User: The target is a bacterial DUF3368 domain-containing protein, or possibly one domain of it: MATVISDAGPLIALARVDSLFVPKALFSRIHIPEAVRDECARKPGEDTRRIEQAIGDGWIRVVSVKPGPAERRFSLSLGRGETEAIQLALETTQSLLIVDDRLARRQALQCGLAYVGTVRMLLEAEERQVIRDAEATVHRITASGYRISPRILEQLKAS
The starting binder is a nanobody: QVQLVETGGGLVQPGGSLKLSCAASGSSLRFYIMGWYRQAPGKQRELVATMNGARGIISEDSVKGRFTISRDNAKNTVYLQMNSLKPEDTAVYYCNAISIFRTDEQYWGQGTQVTVSS
Where do they meet?

Model: Numbering runs sequentially along each chain, with no antibody scheme. The binder's CDR2 lies against the target's L90, T93 to S95 and C111 to L113. CDR3 reaches the target's N-terminus, L96, V116 and the helical residues R120, E124 and R128, while CDR1 touches Q94 and R120. All structures and binding effects here are computed, not measured.

User: What does the binder mutation G56R do?

Model: It is computed to be favorable and becomes the running best. Neither glycine nor arginine at this CDR2 position keeps a lasting contact with the target, so the contacts do not explain the gain.

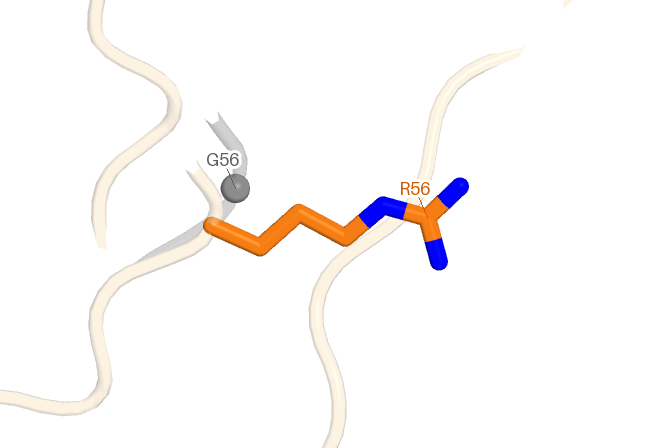
G56R has no target residue near enough to draw; close-ups show the old side chain in gray, the new in orange and target residues in blue. Each close-up shows one of several predicted models, with close polar atoms joined by dashes; the text counts only contacts that most of the models share.

User: How does Q106E fare on top of that?

Model: This candidate is expected to reduce affinity sharply. Q106, in CDR3, only grazes the target's M1, and with glutamate the complex cannot be modelled reliably. The added negative charge may be responsible, but so faint a contact explains little. Q106 stays.

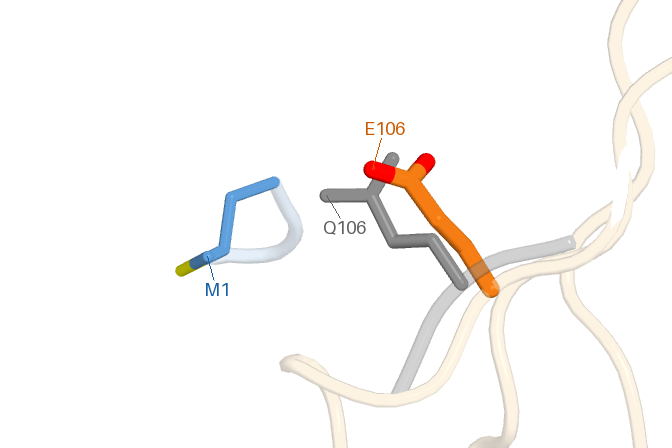
Q106E is shown with the target's M1.

User: What about G53Y in CDR2?

Model: G53Y is computed to be strongly unfavorable against the running best. The glycine brushes the target's G112, L113 and A114, whereas tyrosine leaves no dependable binding arrangement. A ring may not fit where the two loops come so close.

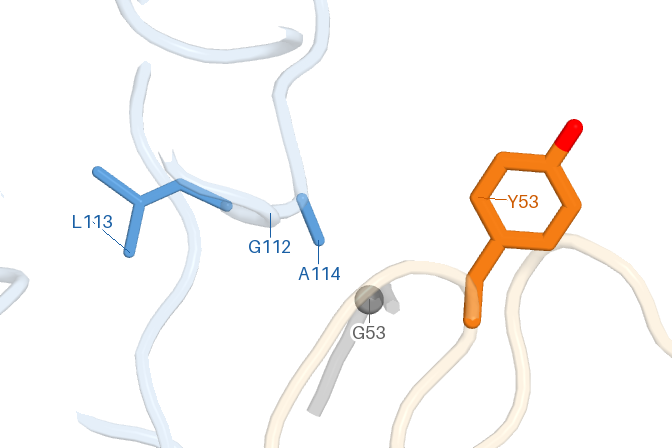
G53Y appears beside the target's G112, L113 and A114.

User: And G53R?

Model: Arginine is also expected to reduce affinity greatly. The light contact with the target's G112 to A114 gives way to an uncertain placement of the binder. Arginine is more flexible than tyrosine, but it still adds considerable bulk.

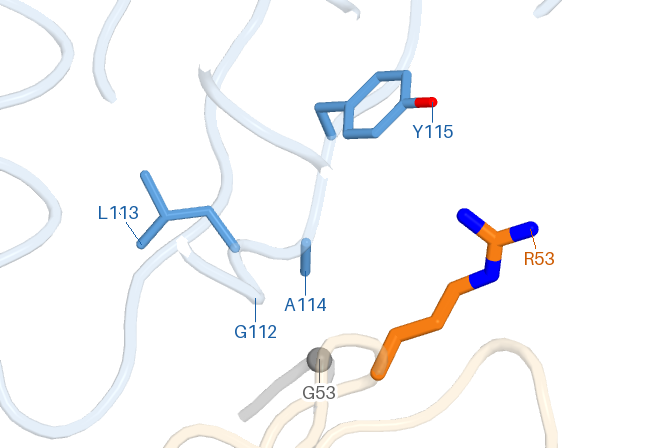
G53R, laid onto the earlier design's pose, is shown with the target's G112 to Y115.

User: What happens with G53N?

Model: It is computed to be highly unfavorable too. Even this modest polar side chain yields no reliable fit against the target loop. That suggests either very little room or a backbone shape that only glycine adopts easily.

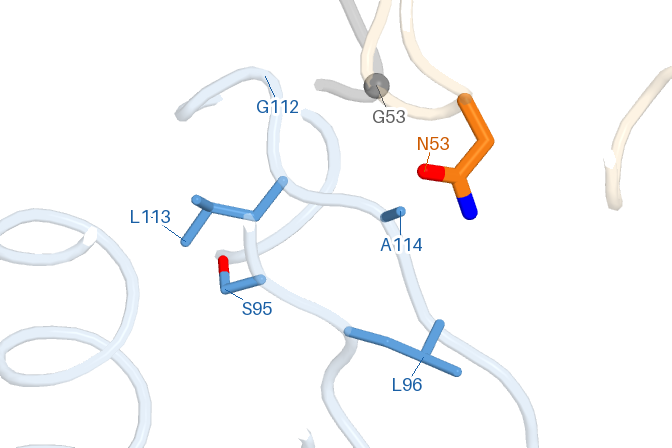
G53N is drawn with the target's S95, L96 and G112 to A114.

User: How does T50H compare with the running best?

Model: The mutation is expected to reduce affinity substantially. T50, in CDR2, rests against the target's T93 and Q94 and hydrogen-bonds to Q94. With histidine, the binder has no well-defined position. Histidine can form hydrogen bonds, but its larger ring probably cannot match the geometry of the short threonine.

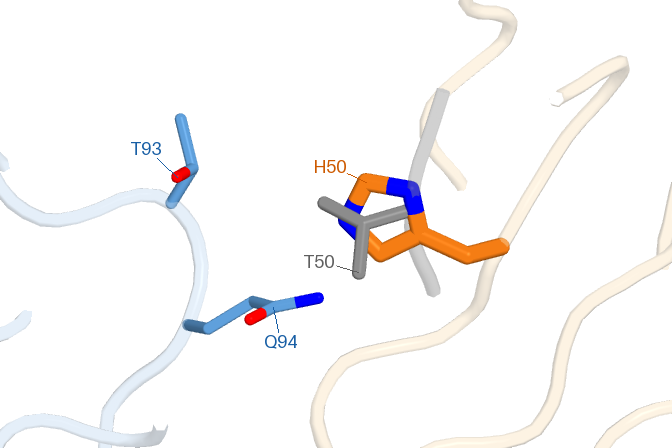
T50H is shown next to the target's T93 and Q94.

User: What does N52K do?

Model: N52K is computed to be very unfavorable. This CDR2 asparagine hydrogen-bonds to the target's T93 backbone and to S95, and sits against Q94 and S95. The lysine candidate gives no trustworthy complex. A compact amide can both donate and accept hydrogen bonds, while the long, charged lysine only donates, which may suit this strand poorly.

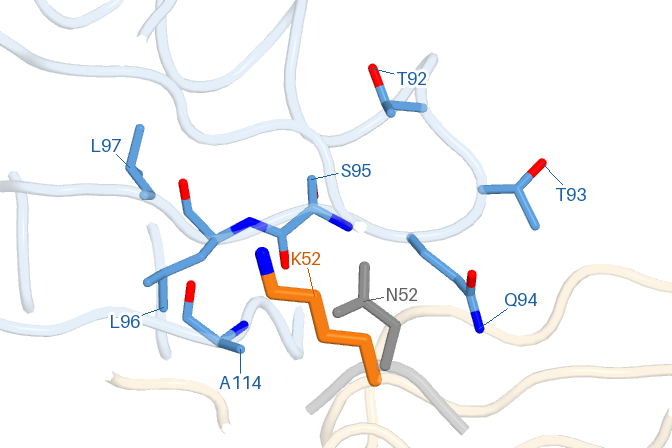
N52K, overlaid on the earlier design's pose, is shown with the target's T92 to L97 and A114.

User: And G53W?

Model: A large drop is predicted, so it is expected to reduce affinity. Glycine's slight touch on the target's G112 to A114 is again replaced by an unresolved arrangement. Aromatic, charged and small polar replacements all fare badly, pointing to a need for glycine itself.

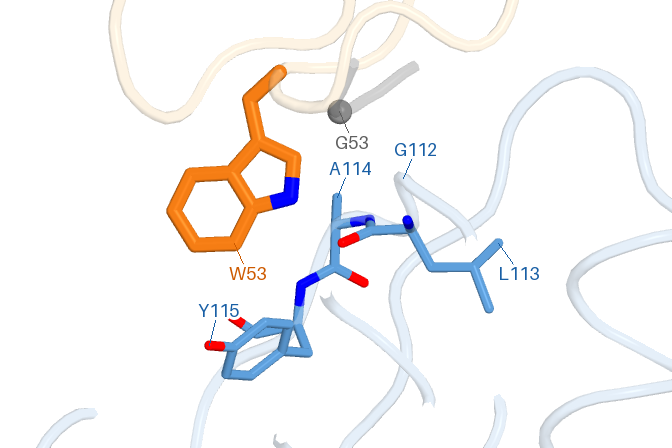
G53W, placed on the earlier design's pose, appears with the target's G112 to Y115.

User: What is the result for R55F?

Model: This candidate is computed to be markedly unfavorable. R55, in CDR2, lies along the target's L90, G112 and L113 and hydrogen-bonds to the L90 backbone. With phenylalanine, the docking becomes uncertain. The ring offers nonpolar surface but no hydrogen-bond donor, so the site probably needs arginine's reach and polar tip. The running best still carries only G56R.

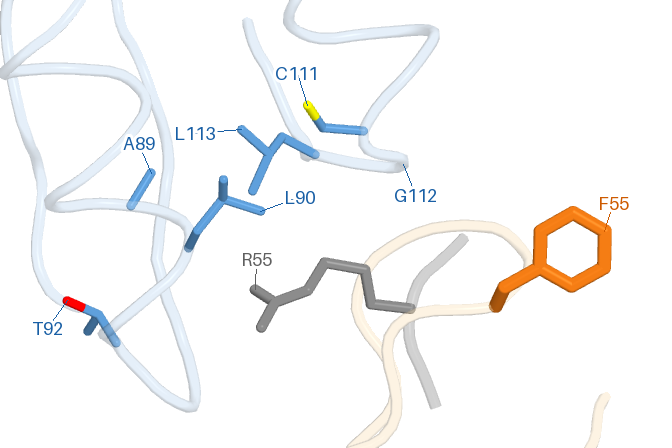
R55F, superposed on the earlier design's pose, is shown with the target's A89, L90, T92 and C111 to L113.

User: What about F101Y in CDR3?

Model: F101Y is expected to enhance affinity and joins G56R in the running best. Tyrosine touches the same target residues as phenylalanine: V116, R120 and E124. Nearby, the binder's T103 gains a backbone-to-backbone hydrogen bond with the target's L26 and contact with F27. The hydroxyl may suit the charged surroundings and help seat the loop, although no hydrogen bond from it is evident.

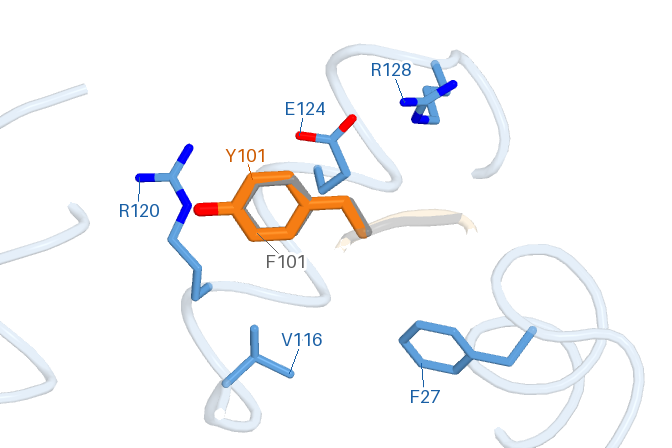
F101Y is drawn among the target's F27, V116, R120, E124 and R128.

User: How does A54N do?

Model: It is computed to be favorable and is carried forward. This CDR2 position keeps its backbone-to-backbone hydrogen bond with the target's G112. Alanine's packing against G112 disappears, as does that of the binder's N52 against the target's S95. Asparagine often suits tight turns, but the contacts do not account for the improvement.

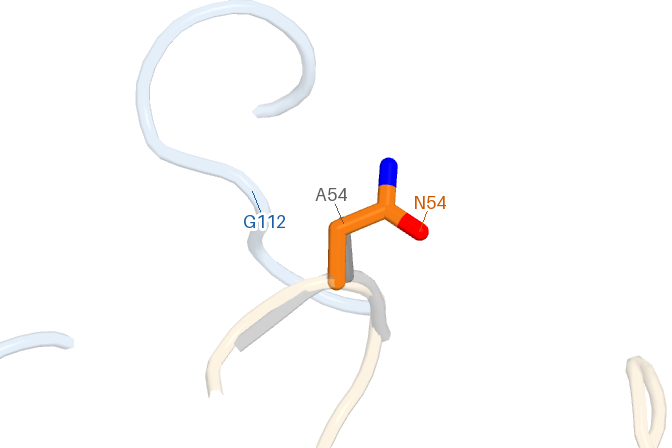
A54N is shown beside the target's G112.

User: And R102K?

Model: Lysine here is expected to enhance affinity, giving a new running best. R102, in CDR3, leans on the target's L26 and R128, putting its positive charge close to that of R128. K102 keeps both contacts and adds a hydrogen bond to the target's A25 backbone. Lysine is still positive, so the benefit probably comes from better placement of the charge, toward a backbone carbonyl and away from R128.

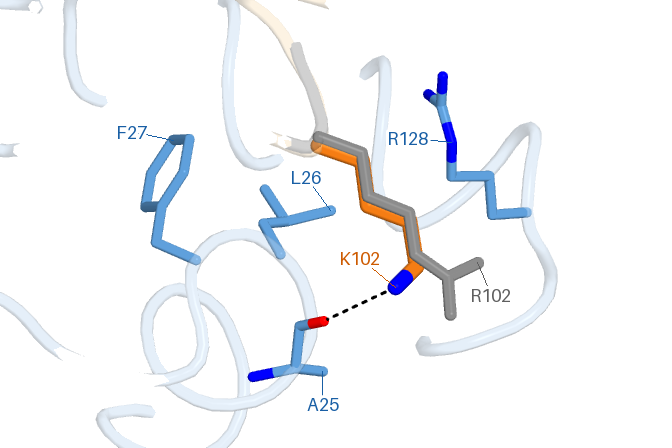
R102K appears with the target's A25, L26, F27 and R128.

User: What does Y101L do to that design?

Model: Y101L is computed to be unfavorable, so tyrosine stays. Leucine still meets the target's V116, R120 and E124. The binder even picks up contacts, from N52 to the target's S95 and from I98 to its M1, so these changes do not explain the loss. A flat ring with a polar edge may cover this patch better than a smaller, branched side chain.

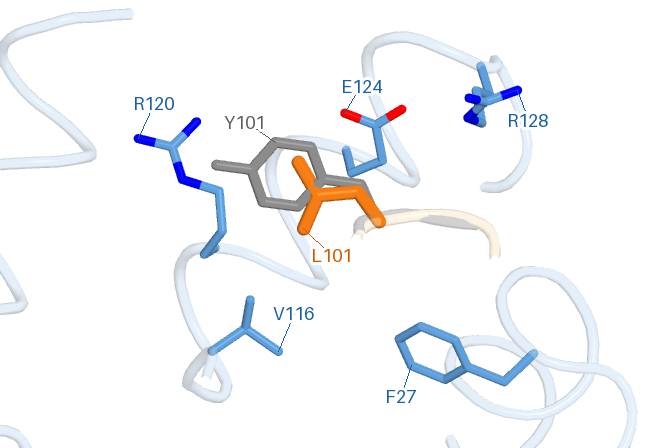
Y101L is shown among the target's F27, V116, R120, E124 and R128.

User: How does T50H fare on the current running best?

Model: Once more it is expected to reduce affinity sharply. Threonine still touches the target's T93 and Q94 and hydrogen-bonds to Q94, and histidine again leaves the complex poorly defined. The same result in both backgrounds suggests a local mismatch.

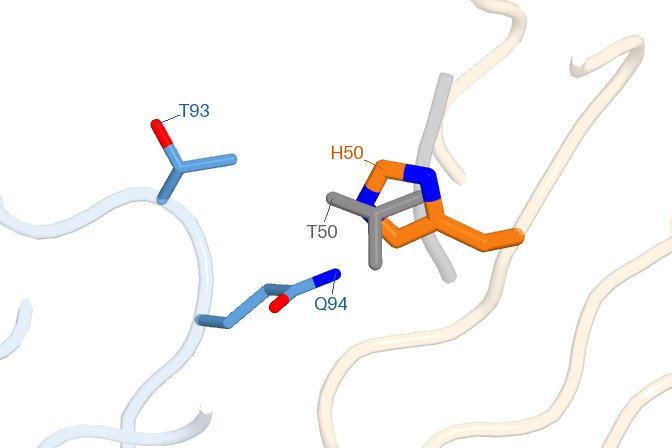
T50H is drawn in this later background with the target's T93 and Q94.

User: What about I33F in CDR1?

Model: The candidate is computed to be strongly unfavorable and is not kept. Isoleucine touches only the target's Q94, while phenylalanine also reaches A2, S95 and L96. However, the binder's framework residue L47 loses contact with Q94, and its R55 loses hydrogen bonds to the target's A89 and T92 backbone. The ring probably makes room for itself by displacing better interactions.

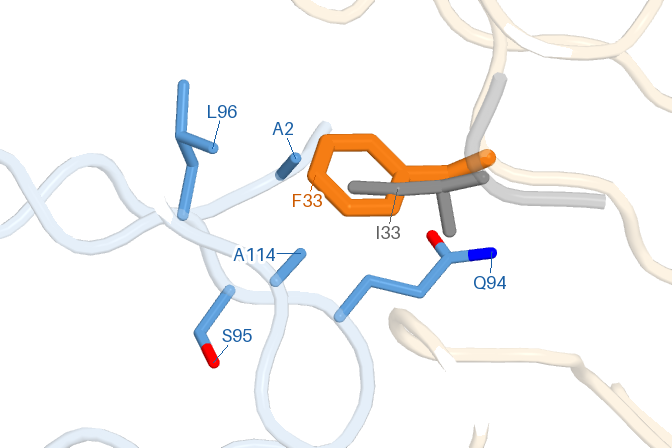
I33F is shown with the target's A2, Q94, S95, L96 and A114.

User: Which design is best overall?

Model: The one carrying A54N, G56R, F101Y and R102K. It is expected to enhance affinity greatly over the start, and its interface is predicted with confidence.
Its sequence is: QVQLVETGGGLVQPGGSLKLSCAASGSSLRFYIMGWYRQAPGKQRELVATMNGNRRIISEDSVKGRFTISRDNAKNTVYLQMNSLKPEDTAVYYCNAISIYKTDEQYWGQGTQVTVSS

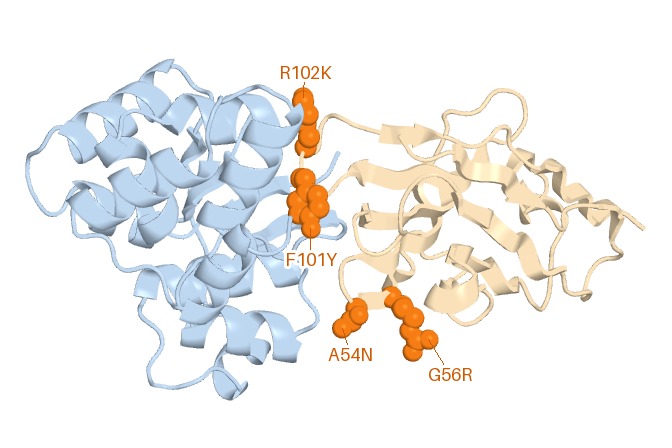
The whole final complex has the target in pale blue, the binder in pale orange and the changed side chains as orange spheres.

User: What does this target want from a binder?

Model: Around the target's T93 to S95, the predictions favor the binder's short polar T50 and N52 for hydrogen bonding, flanked by aliphatic I33, L47 and I57. They favor glycine at 53, asparagine at 54 with its backbone bonded to the target's G112, and arginine at 55 to reach the target's A89, L90 and T92 backbone. R56 is preferred without a clear structural reason.

In CDR3, they favor tyrosine at 101 against the target's V116, R120 and E124, and lysine at 102 toward its A25 backbone. The binder's I98 and I100 cover the target's A2 and L96, T103 pairs with the L26 backbone, and E105 forms a salt bridge with R128, although no candidate varies these positions.

The predictions argue against a side chain at binder position 53, larger residues at 33, 50 and 52, phenylalanine at 55, leucine at 101 and glutamate at 106. Extra contact is a poor trade when it disturbs the existing hydrogen bonds to the target's backbone.